# A minibinder for a bacterial tyrosine phosphatase domain protein

The target is a bacterial tyrosine specific protein phosphatases domain-containing protein.

Target sequence: MRQPKWVKKGLLARSNRPGYPDRDVSLETVDEWIDRVKEMGIKSIICLLTDEQLEYYAGVPGGLIERYRQRGLTVKHIPITDPAHDPQGWRELEESLDLIYRAFECLPKPVLVHCSAGIDRTGEAIRYIMERSGVKPPRNTKGR

Starting binder sequence: QRYYPFSKFSPSEARSFFKLLARRARLSEEELRRAFEKKGLSIEGLDLELGQYIYENPRRVFQ

The two are predicted to dock like this:
């Protein structure tokens, strides 16, 4: 499970979505995830979920993005089709990298990036941010 | 549950996949193209299953 964790402490974090892999996620589960994120000191979220994936949070009044904002987080929503499910996701991901980087530049730090599983879309976004910002990732011989 | 009967990447999808894979593997696009040729792989032959396998196993393409 890809819980919220630092890529660069105090600056950039990554995670899977709240309640992954459940597709009917409760407000309680979302709020517990937000509590952890806020305890880390995260100020902003870049959310890469599609509108279809946001429907997993129909049980959250106002939906996931609005709940983030109600809880005091700044949110940029950049929906990207999941490339594991549709090859269009590769094109959307590549085309969105500059927008993701600009969001990272402008958002209050620290910033957390998440998609669904926290692997493909988030992994590429994190690599691009690190490359463009000149921030070296933590030394790690494996594990991505 | 939707099913997409076509499985092949369009040219633009394959190009974007190729660029992202090159960045992930830390190869130039020319080096990656040679790695594809060495493995008998073709950008024009990519589909969802093959693309996912290659992306998850970049060392096989790199080596």
């Amino acid at each position: 499970m890809r819980q919220p964790k630092w890529v660069k402490k105090g600056l950039l974090a990554r995670s899977n979505r709240p309640g992954y892999p459940d597709r009917d996620v409760s407000l309680e589960t979302v709020d517990e995830w937000i509590d952890r994120v806020k305890e880390m000191g995260i100020k902003s979220i870049i959310c890469l979920l599609t509108d279809e994936q946001l429907e997993y949070y129909a049980g959250v009044p106002g939906g996931l993005i609005e709940r983030y904002r109600q809880r005091g987080l700044t949110v940029k929503h950049i929906p990207i089709t999941d490339p594991a499910h549709d090859p269009q996701g590769w094109r959307e991901l590549e085309e969105s990298l500059d927008l993701i980087y600009r969001a990272f530049e402008c958002l209050p730090k620290p910033v957390l990036v998440h998609c669904s599983a926290g692997i493909d879309r988030t992994g590429e976004a994190i690599r691009y941010i690190m490359e463009r910002s000149g921030v070296k990732p933590p030394r790690n011989t494996k594990g991505r | 549950q939707r099913y997409y009967p076509f499985s092949k990447f369009s040219p633009s999808e394959a190009r974007s996949f190729f660029k992202l894979l090159a960045r992930r593997a830390r190869l130039s696009e020319e080096e990656l193209r040679r790695a594809f040729e060495k493995k008998g792989l073709s950008i024009e032959g990519l589909d969802l299953e093959l693309g996912q396998y290659i992306y998850e196993n970049p060392r096989r393409v790199f080596q």

The complexes described here are computed models, and every binding outcome is a prediction drawn from them, not a measurement.

## The binder's opening loop and helix 1

The first mutant, Lys8Pro/Gly51Ala, is predicted to improve binding. Neither original residue has a lasting contact with the target. The new Pro8, in the binder's opening loop, grazes target Pro87, while Ala51 in helix 3 still has no steady partner. Binder Glu56 also comes to rest against target Ile119. Proline may stiffen the loop and alanine may steady the helix, but their contributions cannot be separated. This mutant becomes the baseline, the design on which further replacements are made and judged.

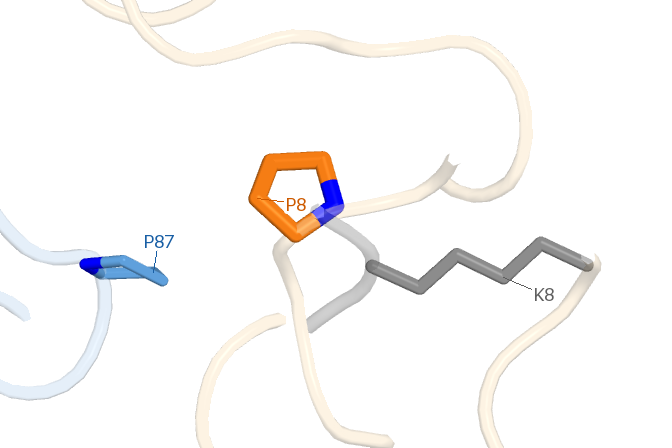
Lys8Pro beside target Pro87, with the old side chain in gray, the new one in orange and the target in blue. In every panel, a dashed line is a polar contact in that particular model; only those that persist from model to model count as bonds in the text.

Pro8Met is predicted to be neutral. Methionine brushes target Pro87 as lightly as proline does, which suggests that this loop position does not specifically need a rigid ring. The baseline keeps Pro8.

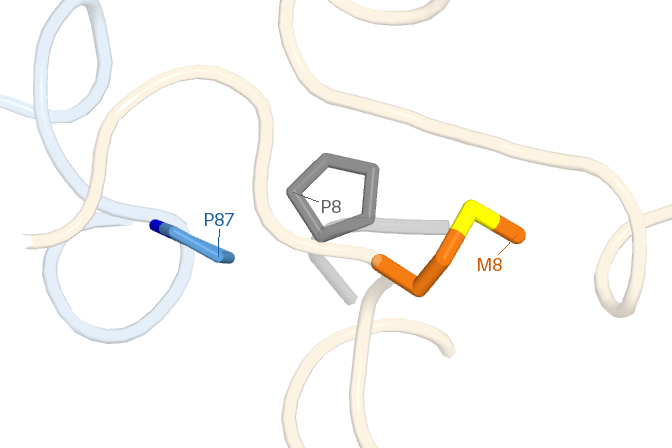
Pro8Met beside target Pro87.

Lys19Glu, in helix 1, ranks far worse and is dropped. Binder Lys19 forms a salt bridge with target Glu94, whereas the mutant cannot be placed reliably on the target. A likely cause is that the replacement turns an attraction into a repulsion between carboxylates.

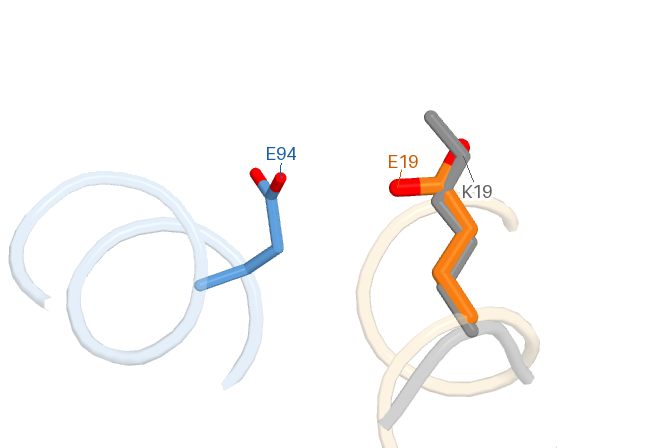
Lys19Glu with target Glu94.

## Helix 3 and target Asp120

Glu56Arg outperforms the baseline in silico. Binder Glu56 lies against target Ile119 but holds its negative charge close to target Asp120. Arginine keeps the Ile119 contact and forms a salt bridge with Asp120. It seems well suited to this spot, with a hydrocarbon stem for the nonpolar neighbor and a positive tip for the acidic one. Arg56 is carried forward.

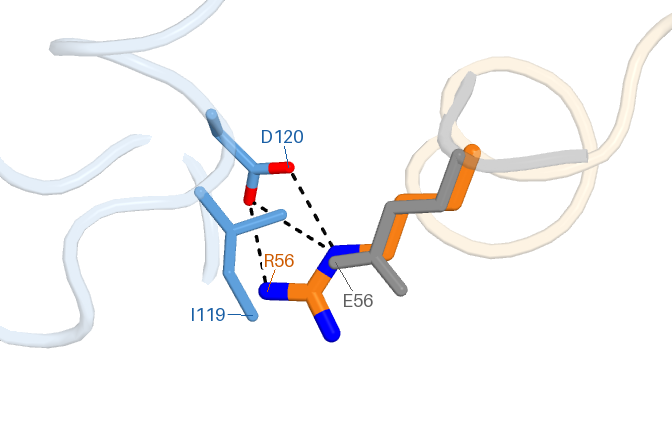
Glu56Arg with target Ile119 and Asp120.

## Around target Trp90 and outside the contact surface

Phe9Leu/Ser12Ala/Phe17His/Arg23Gln is predicted to be severely damaging, so the baseline stands. In the baseline, the binder's loop residue Phe9 covers target Pro87 and Trp90. Along helix 1, Ser12 skims target Arg91, Phe17 leans on target Trp90, and Arg23 pairs with target Glu124 and Glu131 while resting on Tyr128. The mutant yields no dependable complex. Reduced hydrophobic packing and lost charge pairing are both plausible causes.

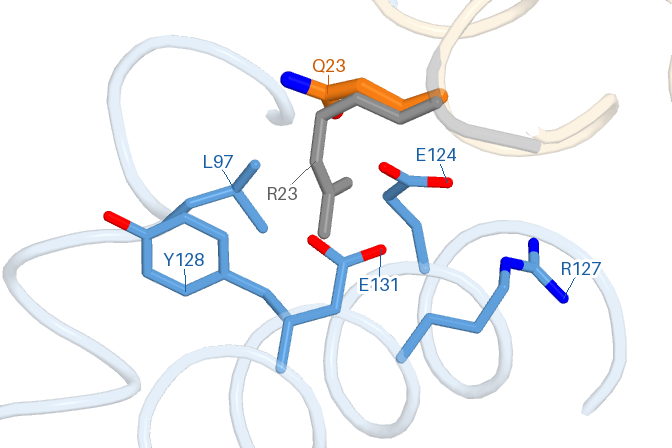
Arg23Gln, overlaid on the baseline pose, with target Leu97, Glu124, Arg127, Tyr128 and Glu131.

Phe6Asn/Arg26Gly/Ile43Val/Leu50Glu is predicted to be advantageous, and all four replacements enter the baseline. The first three sit in loops and the last in helix 3, and none holds a contact with the target before or after. Elsewhere, binder Leu48 loses touch with target Asp86. The contacts do not explain the gain, which might come from the binder's own fold or overall charge.

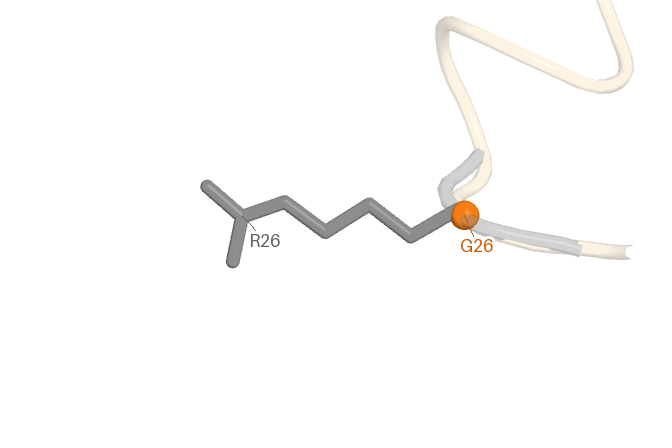
Arg26Gly, with no target residue near enough to be drawn.

Ser12Asp/Phe17Leu/Arg24Gln/Gln52Met underperforms by a wide margin in silico and is set aside. In the baseline's helix 1, Ser12 now hydrogen-bonds to target Arg91, Phe17 meets target Trp90, and Arg24 lies against target Arg127 despite their like charges. In helix 3, Gln52 hydrogen-bonds to target Asp120. With no trustworthy placement for the mutant, this result alone cannot show which change matters.

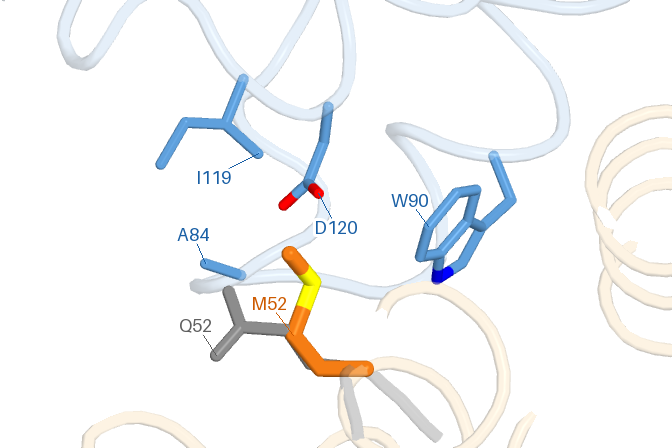
Gln52Met, overlaid on the baseline pose, with target Ala84, Trp90, Ile119 and Asp120.

## Along helix 3 and across to helix 1

Arg56Glu, a return to the starting residue, is predicted to impair binding greatly. The salt bridge to target Asp120 gives way to a close approach of negative charges, and the packing against target Ile119 disappears. Binder Leu48 also loses target His85. This supports the inference that charge matters at position 56, and arginine stays.

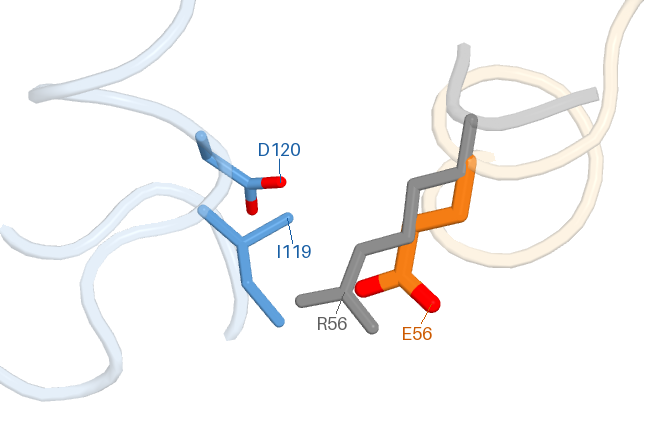
Arg56Glu with target Ile119 and Asp120.

Leu48Ala ranks worse and is not kept. From helix 3, binder Leu48 reaches His85 and Pro87 in a target loop, whereas alanine makes only a glancing contact with target Ala84. A methyl group is probably too small to cover the surface that those rings present.

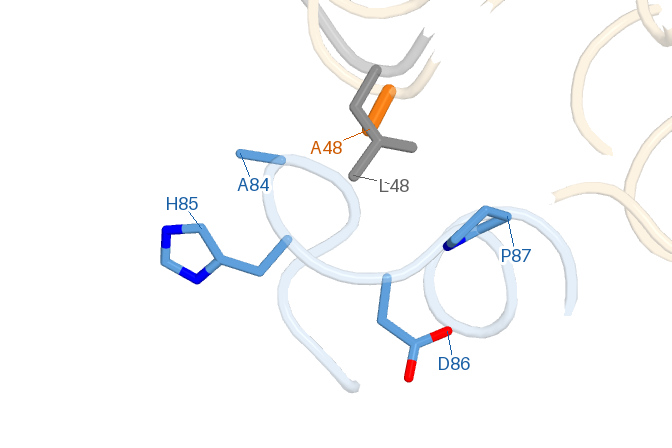
Leu48Ala with target Ala84, His85, Asp86 and Pro87.

Glu13Asp/Leu20Tyr/Leu48Asp/Gln52Glu is predicted to be strongly deleterious and is discarded. In the baseline, binder Glu13 of helix 1 lies on target Pro87 and Gln88, hydrogen-bonds to the Gln88 backbone and pairs with target Arg91, although target Asp86 is close. On the same helix, Leu20 nestles among target Trp90, Leu93, Glu94 and Glu124. The mutant has no credible bound arrangement. A shorter residue 13 may not reach its partners and a bulkier residue 20 may fit poorly, while the new acids at 48 and 52 would lie near target Asp86 and Asp120.

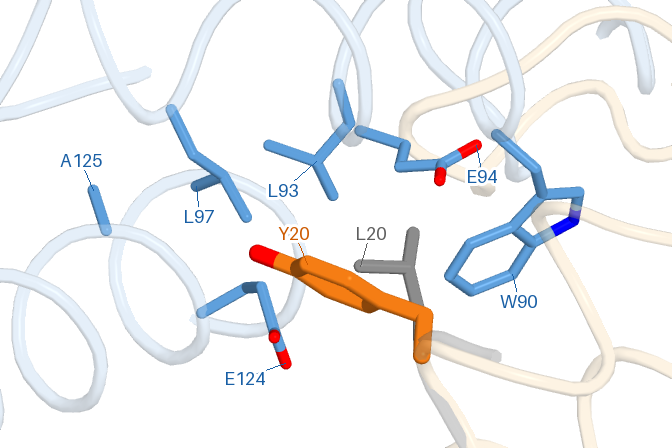
Leu20Tyr, overlaid on the baseline pose, with target Trp90, Leu93, Glu94, Leu97, Glu124 and Ala125.

Phe9Ala/Phe17Leu/Tyr55Phe/Arg56Gln ranks far worse, leaving the baseline unchanged. Binder Tyr55, in helix 3, sits against target Trp90 and Asp120 and hydrogen-bonds to target Glu124 and Arg127. Phenylalanine lacks the hydroxyl for such bonds. The other replacements shrink the side chains around target Trp90 and remove the charge facing Asp120. The mutant's position on the target is uncertain, and any of these losses could contribute.

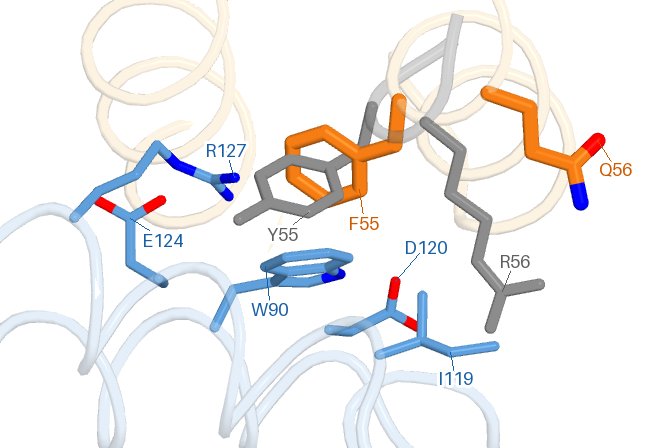
Tyr55Phe/Arg56Gln, overlaid on the baseline pose, with target Trp90, Ile119, Asp120, Glu124 and Arg127.

With Gln52Asp/Arg56Glu, binding is predicted to be heavily impaired, and neither replacement is kept. Binder Gln52 and Arg56, a helical turn apart, engage target Asp120 through a hydrogen bond and a salt bridge, respectively. No reliable complex emerges when both are acids, probably because they repel that aspartate. Arg56Glu is very damaging alone, so the share due to Gln52Asp is unknown.

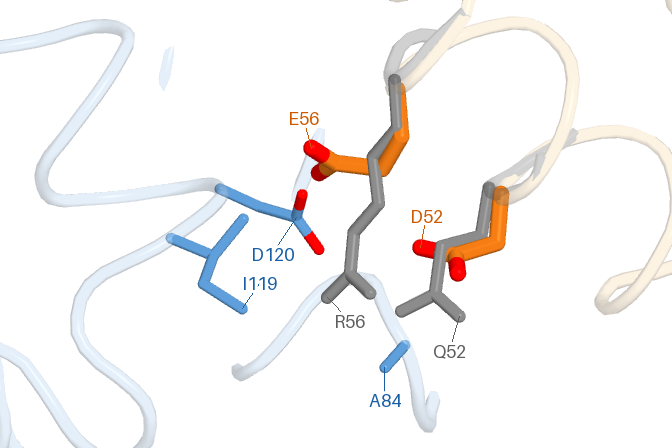
Gln52Asp/Arg56Glu, overlaid on the baseline pose, with target Ala84, Ile119 and Asp120.

Ser12Tyr/Tyr55Lys greatly underperforms in silico and is dropped. A large ring replaces the small serine that bonds to target Arg91, and a flexible, charged chain replaces the tyrosine on target Trp90. Lysine could in principle pair with target Glu124, but it offers no aromatic face and would be near target Arg127. The mutant cannot be placed with confidence, and either replacement could be responsible.

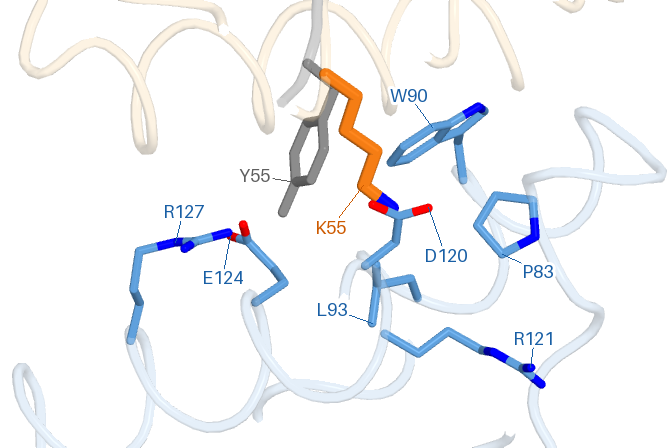
Tyr55Lys, overlaid on the baseline pose, with target Pro83, Trp90, Leu93, Asp120, Arg121, Glu124 and Arg127.

## Both helices, from target Pro87 to Glu131

Glu13Trp/Arg23Pro is predicted to be deleterious, so the baseline holds. Binder Trp13 contacts target Pro87, Gln88 and Trp90 but gives up glutamate's backbone hydrogen bond and salt bridge. Binder Pro23 only brushes target Arg127, losing Glu124, Tyr128 and Glu131, and proline may also distort helix 1. Elsewhere in the binder, Phe9 leaves target Pro87 and Trp90 and Ser12 loses its bond to target Arg91, though Leu48 regains target Asp86. The new packing apparently fails to make up for the losses.

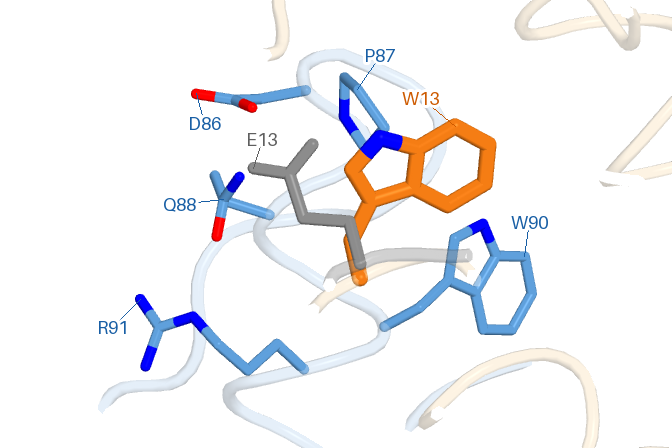
Glu13Trp with target Asp86, Pro87, Gln88, Trp90 and Arg91.

Phe17Leu/Gln52Met is predicted to be tolerated, ranking level with the baseline without replacing it. Binder Leu17 still meets target Trp90, and Met52 trades a hydrogen bond for packing against target Pro83, Ala84, Trp90 and Asp120. Among other shifts, binder Lys19 touches target Glu94 without a salt bridge, and binder Ser12 loses its hydrogen bond. Both replacements also occur in Ser12Asp/Phe17Leu/Arg24Gln/Gln52Met, so that mutant's steep fall probably involves Ser12Asp, Arg24Gln or their interplay with this pair.

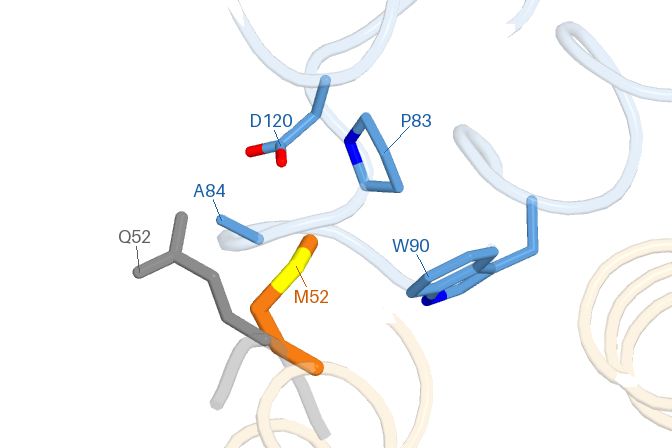
Gln52Met with target Pro83, Ala84, Trp90 and Asp120.

Arg56Asn ranks far worse. Asparagine hydrogen-bonds to target Asp120, but the salt bridge and the contact with target Ile119 are gone, and binder Tyr55 no longer rests on Asp120. A short, neutral donor seems a poor substitute for arginine's reach and charge. The baseline retains Arg56.

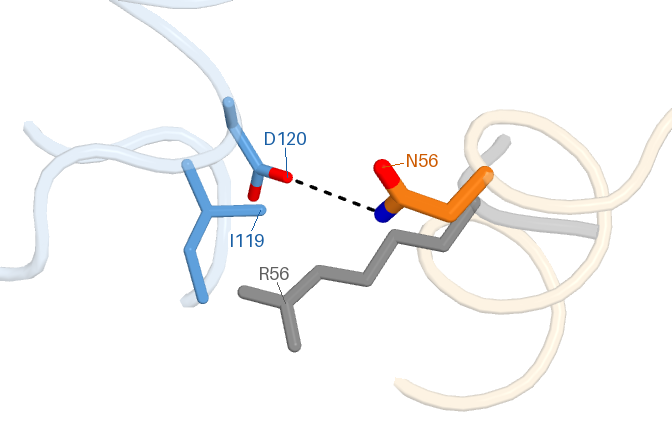
Arg56Asn with target Ile119 and Asp120.

Leu20Tyr/Arg23Leu is predicted to be highly damaging and is set aside. Binder Tyr20 keeps target Trp90, Glu94 and Glu124 but touches Leu97 in place of Leu93. Binder Leu23 lies on target Arg127, without arginine's salt bridges or its contact with target Tyr128. Binder Phe9 also loses target Trp90, and binder Ser12 and Ser16 lose contacts with target Arg91. Extra bulk, lost charge or both may unseat helix 1.

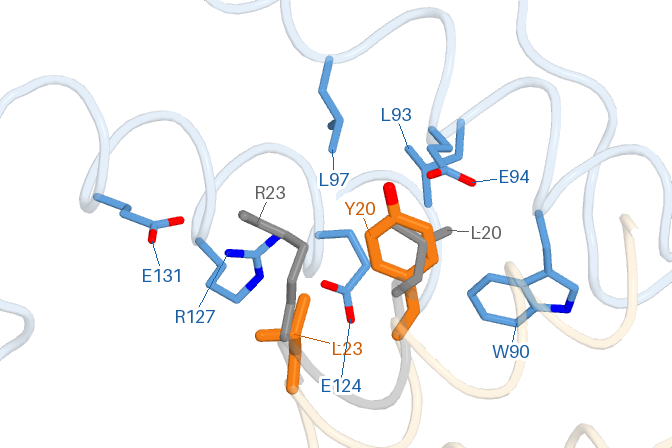
Leu20Tyr/Arg23Leu with target Trp90, Leu93, Glu94, Leu97, Glu124, Arg127 and Glu131.

Leu48Asp underperforms sharply in silico, so leucine stays. Aspartate keeps the contact with target Pro87 but loses His85. Binder Gln52 picks up target Ala84, while binder Ser12 loses its bond to target Arg91. The penalty exceeds alanine's, plausibly because aspartate both reduces nonpolar surface and brings a negative charge near target Asp86.

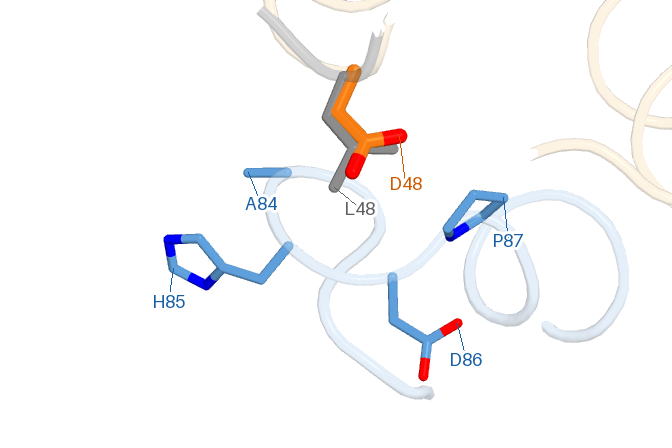
Leu48Asp with target Ala84, His85, Asp86 and Pro87.

Lys19Tyr is predicted to be neutral, and the baseline keeps lysine. Tyrosine lies against target Glu94 instead of forming a salt bridge with it. That bridge therefore looks replaceable, and the harm from Lys19Glu more likely comes from adding a negative charge than from removing a positive one.

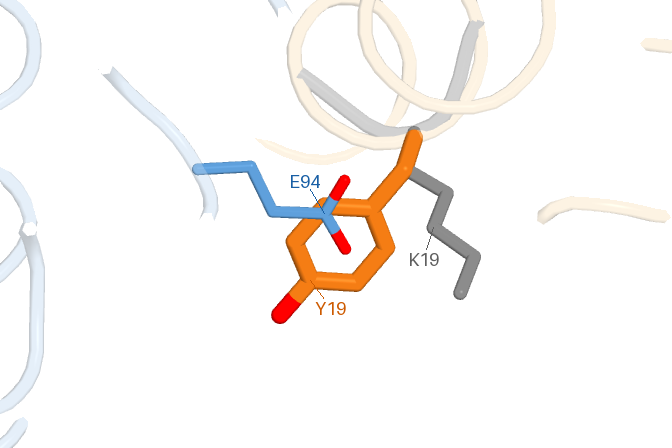
Lys19Tyr with target Glu94.

## The whole interface

The best design carries Phe6Asn/Lys8Pro/Arg26Gly/Ile43Val/Leu50Glu/Gly51Ala/Glu56Arg. It ranks far better than the starting binder, and its interface is predicted with confidence.

Final binder sequence: QRYYPNSPFSPSEARSFFKLLARRAGLSEEELRRAFEKKGLSVEGLDLEEAQYIYRNPRRVFQ

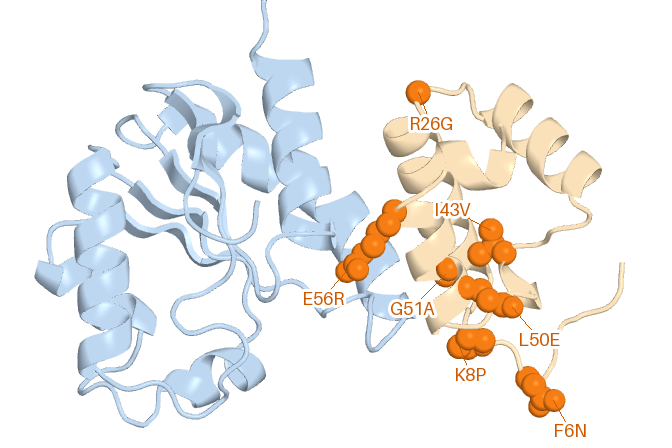
The final complex, with the target in pale blue, the binder in pale orange and side chains that differ from the start as orange spheres.

The predictions favor a binder that surrounds target Trp90 with nonpolar or aromatic side chains, here Phe9, Phe17, Leu20 and Tyr55, the last also hydrogen-bonding to target Glu124 and Arg127. Binder Arg23 complements target Glu124 and Glu131, while binder Ser12, Glu13 and Ser16 supply polar contacts to the target helix bearing Gln88, Arg91 and Glu94. These roles rest on modeled contacts and combined replacements, so their individual weights are uncertain.

Single replacements give firmer guidance. Binder position 56 favors a long, positive side chain that reaches target Ile119 and Asp120, and position 48 favors a sizable hydrophobic one against target His85 and Pro87. There is more freedom elsewhere in the binder: position 8 accepts methionine, 19 accepts tyrosine, and 17 and 52 accept leucine and methionine together.

The predictions disfavor acids at binder positions 19, 48 and 56, each of which lies near a target carboxylate, and short side chains at 48 and 56. They also disfavor combined replacements that strip out the binder's Arg23 or Tyr55, or put a bulky ring in place of Leu20.